The binder covers a surface formed mostly by loops of a cysteine dioxygenase from Thermoactinomycetaceae, where prolines and hydrophobic side chains lie beside acidic residues and exposed backbone. The binder is a 113-residue nanobody, and residues are numbered sequentially along each chain, not by an antibody scheme. All structures and binding outcomes here are computed predictions, not assay results.

Target sequence: MKYAKHIQNLLNLEGVNLDPRKDASHYYQAMCRLLQASDCTIDRIAPYLTAPVAPLEYGRNQIYCSDLFEVIVLHVPPNVETPIHDHGEACCCVHVIKGSTLNRVYRKGADESLHILSSNHFAAGEFFYSPHGQIHSMYNPTDQPFVTLHVYTPPISGNHIYPHNVLQSHKEGV

Starting nanobody: DVQLVESGGGLVQPGGSLRLSCAASESNFRYFDMAWYRQGPGEQRELVAVIKSNGRTNYADSVKGRFTISRDNAKNMVYLLMSNLRPEDTAVYYCNRLLGNPWGQGTQVTVSS

Backbone model:
């Protein structure tokens, strides 16, 4: 069975009763268990691991989309960063399948400048959550590609792209 | 928030050239990666060319060597110089931030004899 059909079946049976707006912690924990049970491996998602298609510098392939869920595979070469973006009304559960990623979370300033709130490393087998409204990017600082599986709830619509005008926090003083 | 105004489209014969322009109303324009997309009749919008905030460019294989993307950060402008145009380049062309929304109205390019 293709992985796309497999994950579709799991989401239709178990995912449809999850509401991240009602209880984000429960949603995340249940989605992590669902994704772990889906047994996402490189071999099973190989059809969705295309090389980056120029002019985009990384692979972004939709596996499945319904009214409630959008499932995407990212394939990110060394030293590539995604745009800084939000997900509109969506939240996202991310599973790292291969390699590692640096997840950067930002806060927007009054002049559209961005400040880094956190920069966390996630390796293969790990999960992370992007709540509604979070501004983030994913960066590959390593010399090996990374592969991540993303479940958006609901599908992405109306998201924003932010400028690379990133300001670091400064201590007050001379 | 960003308004995008594309211009410079028209009717051109195969082998001809056009230069598209995009005016962006964005004070942080220089920090955005910008792109040109196109949408042919009955087709999905496709990414054609990217110019990053640092000036680096990249192109879809179908247009590489024929199209040149450029930017003028002082004027908040992005350009697409199209050379050796082919009938399959016929489309509405849109500019935007890379993977951004919303979209402008686009500018029609029609390549036919």
């Amino acid at each position: 069975m293709k992985y796309a059909k497999h994950i579709q079946n799991l989401l239709n049976l178990e995912g449809v009763n999850l509401d991240p707006r009602k209880d984000a912690s429960h949603y995340y924990q249940a989605m992590c268990r669902l994704l772990q049970a889906s047994d996402c491996t490189i071999d099973r998602i190989a059809p969705y691991l295309t090389a980056p298609v120029a002019p985009l510098e990384y692979g972004r392939n939709q596996i499945y989309c319904s009214d409630l869920f959008e499932v995407i595979v990212l394939h990110v070469p060394p030293n590539v960063e995604t745009p800084i973006h939000d997900h509109g009304e969506a939240c996202c559960c991310v599973h790292v399948i291969k390699g590692s990623t640096l997840n950067r979370v930002y806060r927007k300033g009054a002049d559209e400048s961005l400040h880094i709130l956190s920069s966390n490393h996630f390796a293969a087998g790990e999960f992370f959550y992007s709540p509604h409204g979070q501004i983030h990017s994913m960066y590959n600082p390593t010399d090996q590609p990374f592969v991540t599986l993303h479940v958006y709830t609901p599908p992405i619509s109306g998201n924003h792209i932010y400028p690379h005008n990133v300001l670091q926090s400064h201590k007050e003083g001379v | 928030d960003v308004q995008l105004v594309e211009s410079g489209g028209g009717l051109v014969q195969p082998g001809g050239s056009l230069r598209l322009s995009c005016a962006a109303s964005e004070s942080n324009f220089r920090y955005f990666d910008m792109a040109w997309y196109r949408q042919g009749p009955g087709e999905q919008r496709e990414l054609v060319a990217v110019i990053k905030s640092n000036g680096r460019t990249n192109y879809a294989d179908s247009v590489k060597g024929r199209f040149t993307i450029s930017r003028d950060n002082a004027k908040n402008m992005v350009y697409l110089l199209m050379s050796n145009l082919r009938p399959e380049d016929t489309a509405v062309y849109y500019c935007n931030r890379l993977l951004g929304n919303p979209w402008g109205q686009g500018t029609q390019v029609t390549v036919s004899s």

In the starting model, CDR1 lies along the target's I161–N165 stretch, and CDR3 reaches the target's N159, I161 and P83. CDR2 and framework residue L47 cover the target's P55–E57 loop, where binder K52 and R56 form salt bridges with E57. Each round mutates the best design so far, called the parent, and is compared with it.

Round 1 combines F32Y and D33E in CDR1 with N101L in CDR3, and is predicted to weaken binding greatly. In the parent, F32 rests against the target's I161, Y162 and P163, while D33 and N101 hydrogen bond to its H164 and N159, respectively. The variant cannot be placed reliably. A longer acid at 33 and a nonpolar side chain at 101 could each disrupt those bonds, but their effects are not separated.

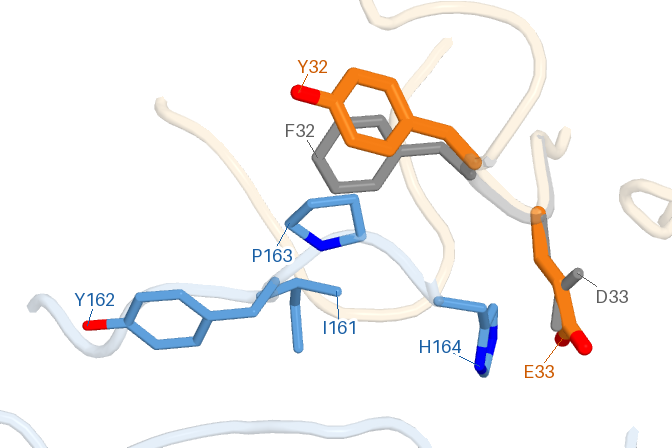
F32Y and D33E, laid onto the parent's pose near target I161–H164, with old side chains in gray, new ones in orange and target residues in blue. The close-ups each come from a single predicted structure, whose polar contacts are dashed; the text goes by what most predictions agree on, which may be fewer bonds.

Round 2 tests F32Y alone and leaves predicted binding about the same. The tyrosine keeps contact with the target's Y162 and P163 but loses I161. The added hydroxyl seems tolerated, which suggests that the loss in round 1 involves the other mutations. The parent retains F32.

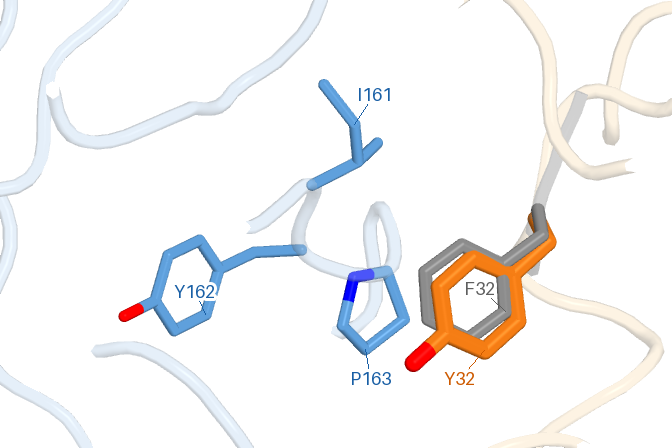
F32Y beside target I161, Y162 and P163.

In round 3, Y31T and D33H in CDR1 with K52R in CDR2 give a much poorer predicted binder. The parent's Y31 lies against the target's P163–N165 and makes a backbone-to-backbone hydrogen bond with H164. The set replaces that ring, the acid bonded to H164 and the lysine paired with target E57. With no dependable pose for the variant, the loss cannot be assigned to any one change.

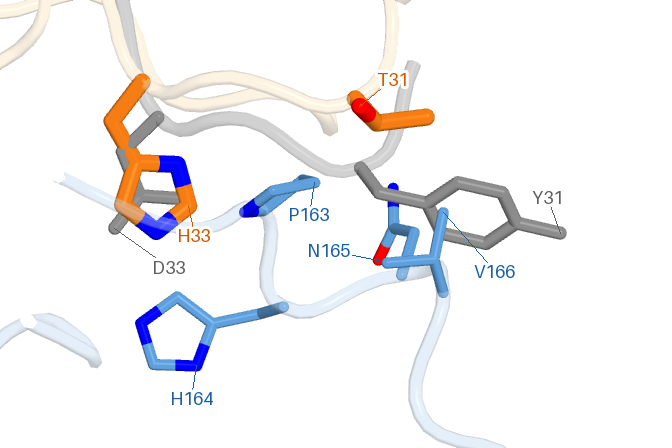
Y31T and D33H near target P163–V166.

Round 4 makes L99Y in CDR3, and the variant is less likely to bind, by the model. The parent's leucine touches the target's P83, whereas the position of the tyrosine is uncertain. The larger ring may be hard to accommodate in this parent, though no contacts are available to show it.

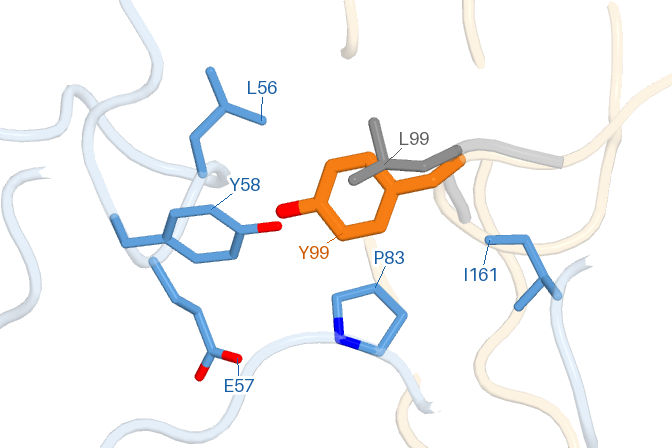
L99Y with target L56, E57, Y58, P83 and I161.

Round 5 pairs F32Y with N58W in CDR2 and is predicted to diminish binding sharply. Binder N58 sits against the target's P55 and hydrogen bonds to its backbone, and the variant has no well-defined pose. Because F32Y alone is neutral, suspicion falls on the tryptophan, which may be too bulky beside the proline. The starting design remains the parent.

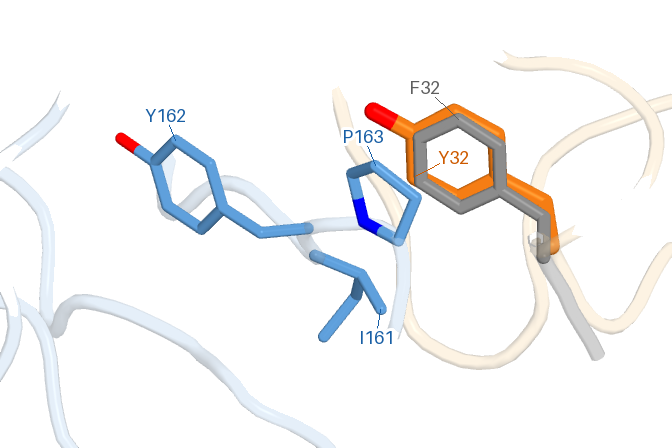
F32Y, as made in round 5, beside target I161–P163.

N28R, the CDR1 mutation of round 6, has no appreciable effect on predicted binding. The asparagine rests on the target's P163, while the longer arginine only grazes D111, E112, S113, P163 and N165. It comes near acidic residues without forming a salt bridge, which may explain the lack of gain, and it is not kept.

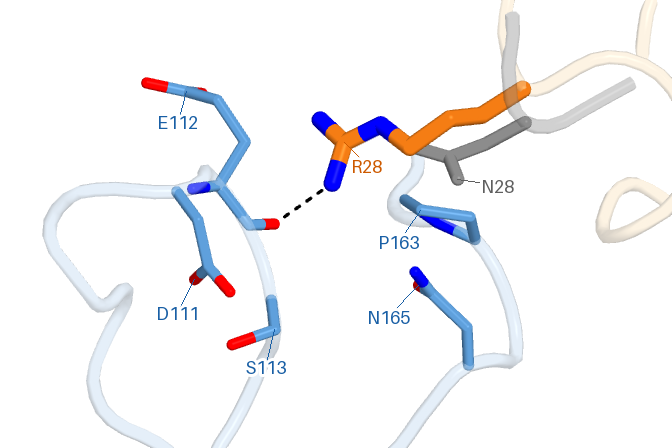
N28R near target D111, E112, S113, P163 and N165.

Round 7 introduces Y31G in CDR1 with S53Y and Y59L in CDR2, and is predicted to strengthen binding. Glycine gives up the ring contacts at 31 but preserves the backbone hydrogen bond to target H164. Y53 now lies against H164, which the serine scarcely reached, and position 59 stays at the margin of the target's A54 and P55.

Elsewhere, binder N28 gains a hydrogen bond to target N165, while L99 leaves target P83 and N101 loses a hydrogen bond to target N159. The ring at 53 may take over the covering of H164 from the ring at 31, but no mutation is isolated. All three pass into the new parent.

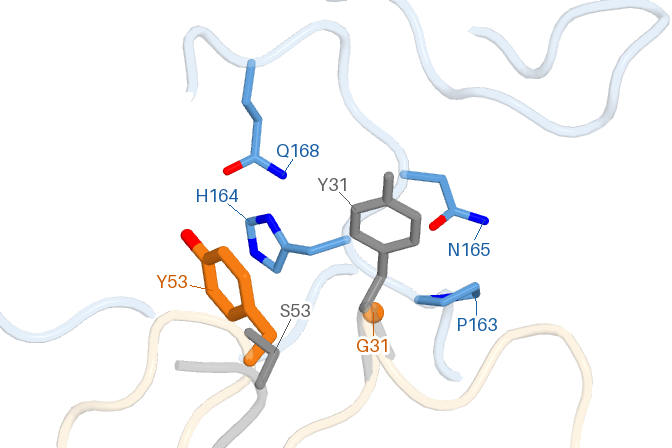
Y31G and S53Y around target P163, H164, N165 and Q168.

With F32M, V50L and Y53L, the round 8 variant is far less likely to bind, by the model. The parent's F32, V50 and Y53 touch the target's P163, P55 and H164, respectively, and the variant finds no reliable placement. Flexible aliphatic chains may fit the proline and histidine rings less well than aromatics do, or the larger residue at 50 may crowd P55.

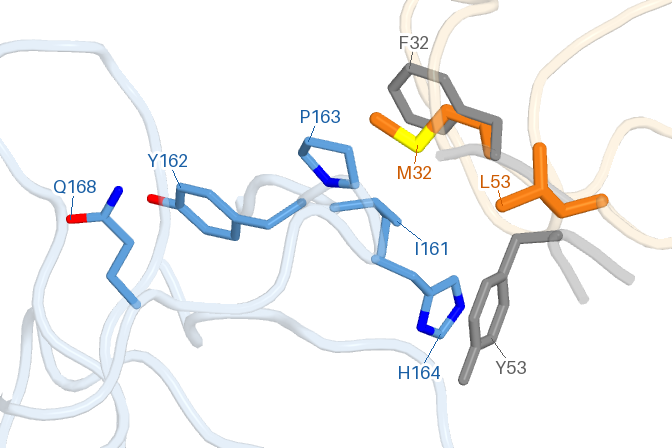
F32M and Y53L near target I161–H164 and Q168.

Round 9 brings N28R and L99Y together and yields a better predicted binder. R28 keeps contact with target P163 and exchanges the asparagine's hydrogen bond to N165 for one to the backbone of E112. Position 99 moves from the target's I161 to its L56 and P83, nonpolar partners well suited to a ring.

Neither mutation helps the starting design alone, so the gain appears to depend on their pairing or on the changes from round 7. Both are carried forward.

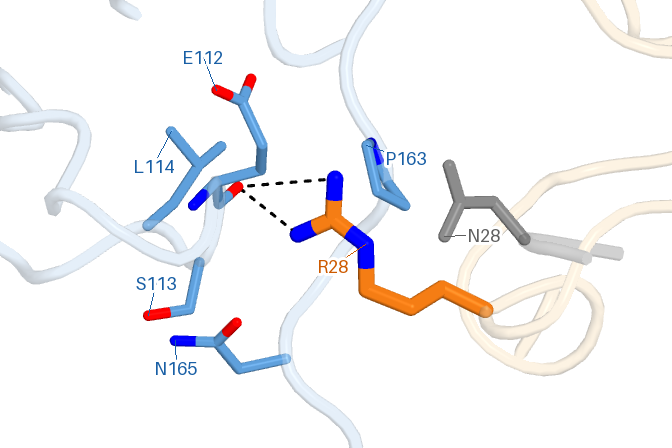
N28R with target E112, S113, L114, P163 and N165.

Round 10 shortens a CDR2 side chain with N58S, which is predicted to boost binding. Serine still touches the target's P55 but loses the hydrogen bond to its backbone, and binder D33 now lies near the like-charged target E57. These contacts do not explain the gain. A small residue may let the loop settle more easily against P55, which would also fit the loss with tryptophan. S58 joins the parent.

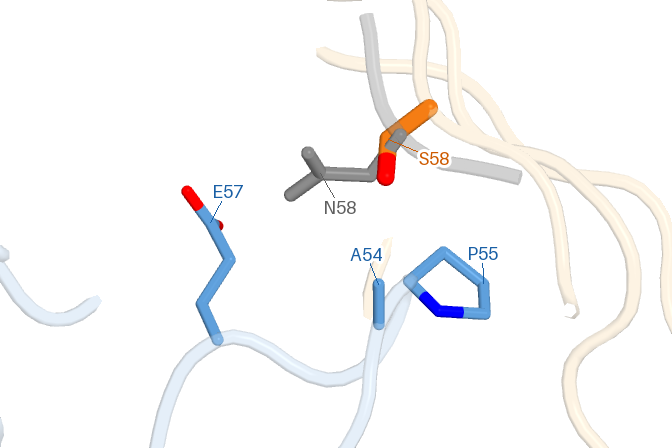
N58S beside target A54, P55 and E57.

The reversion Y99L in round 11 is predicted to weaken binding. In this parent, Y99 contacts the target's L56, Y58 and P83 and hydrogen bonds to the backbone of E57, whereas leucine keeps only P83. Binder S58 gains a hydrogen bond to the P55 backbone, L98 reaches target L56, and D33 is no longer close to E57, yet these changes do not compensate. The tyrosine is therefore favored in this background, unlike in round 4, probably for its wider reach and its hydroxyl. It stays.

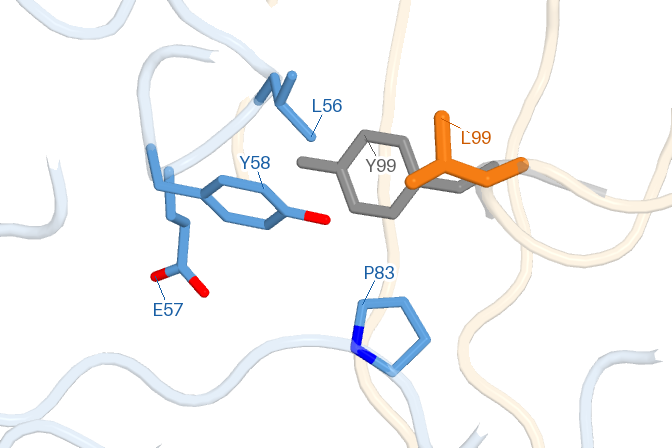
Y99L among target L56, E57, Y58 and P83.

Round 12 applies D33T, Y53A and S58G, producing a far poorer predicted binder. Threonine removes the acid near target E57, but alanine removes the ring against H164 and glycine removes the side chain beside P55. The variant's pose is unresolved. Lost packing may outweigh any relief of repulsion, although D33T could itself be harmful.

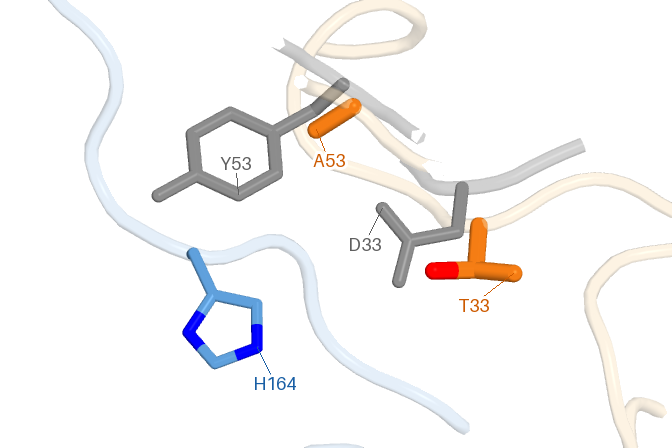
Y53A and D33T near target H164.

In round 13, G31R alone is predicted to diminish binding substantially. The parent's glycine hydrogen bonds through its backbone to target H164, and the arginine variant cannot be positioned with confidence. Size is an incomplete explanation, since the starting design accommodates tyrosine here. The positive charge may be unsuitable, or a long side chain may no longer fit now that Y53 adjoins H164.

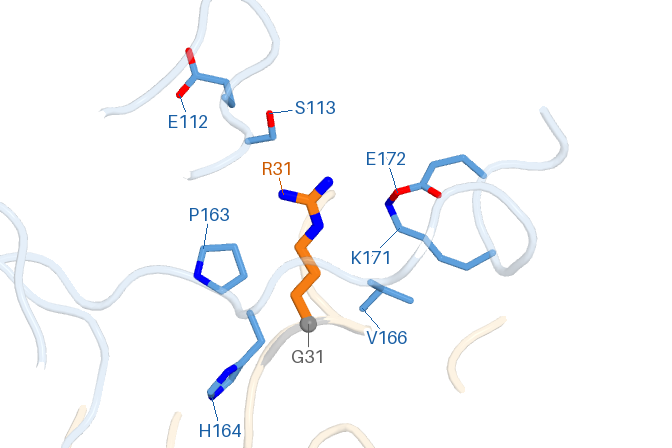
G31R, laid onto the parent's pose, with target E112, S113, P163, H164, V166, K171 and E172.

Round 14 makes R97L in CDR3, and the variant is more likely to bind, by the model. R97 hydrogen bonds to the backbone of target I161 in the starting design, but in this parent it only brushes that residue. Leucine settles against I161, plausibly replacing a poorly used charge with a hydrophobic contact. The variant becomes the parent.

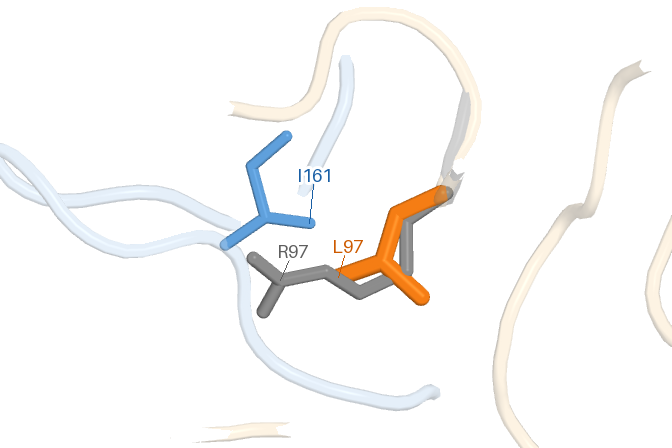
R97L beside target I161.

G100A, in round 15, leaves predicted binding essentially unchanged. Like the glycine, the CDR3 alanine makes only glancing contact with target I161. Binder Y99 gains a hydrogen bond to target E57 while L97 loses its contact with I161, changes that may offset each other. The parent keeps G100.

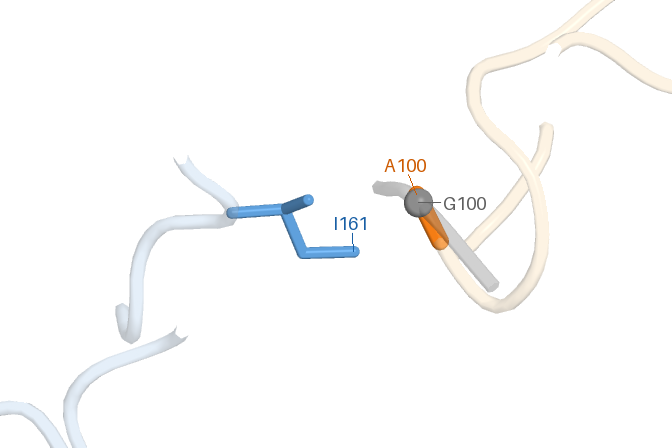
G100A beside target I161.

The best design is that of round 14, carrying N28R, Y31G, S53Y, N58S, Y59L, R97L and L99Y. It is a far better predicted binder than the start, and its interface is modelled with confidence.

Final nanobody: DVQLVESGGGLVQPGGSLRLSCAASESRFRGFDMAWYRQGPGEQRELVAVIKYNGRTSLADSVKGRFTISRDNAKNMVYLLMSNLRPEDTAVYYCNLLYGNPWGQGTQVTVSS

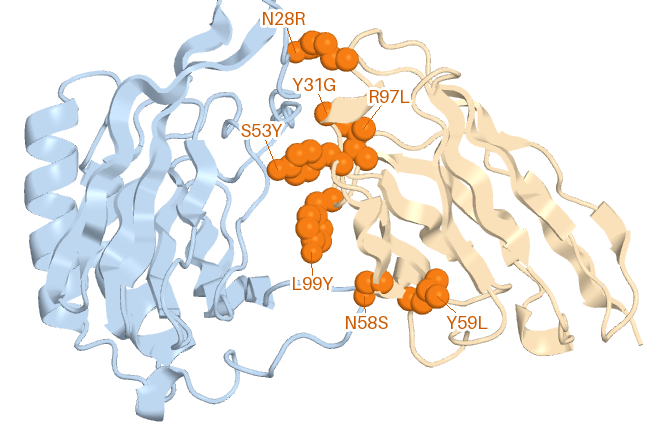
The final complex, with the target in pale blue, the binder in pale orange and side chains that differ from the start as orange spheres.

The predictions favor a binder that covers both of the target's main loop segments. Along target I161–V166, they favor leucine at binder position 97 against I161, an aromatic at 32 against Y162 and P163, and a backbone hydrogen bond from position 31 to H164. The best design also has glycine at 31, Y53 against H164, R30 against V166 and R28 reaching the E112 backbone, though none is shown to help on its own.

At target P55–Y58 and P83, the predictions favor a small serine at binder position 58 and, once the surrounding changes are present, tyrosine at 99. Binder L47 and V50 supply nonpolar cover for P55, and K52 pairs with E57. The model disfavors arginine at 31 and probably tryptophan at 58. Every combination that replaces D33 or Y53 also gives a much poorer predicted binder, so both are best retained until tested singly, even though D33 lies near the target's acidic E57.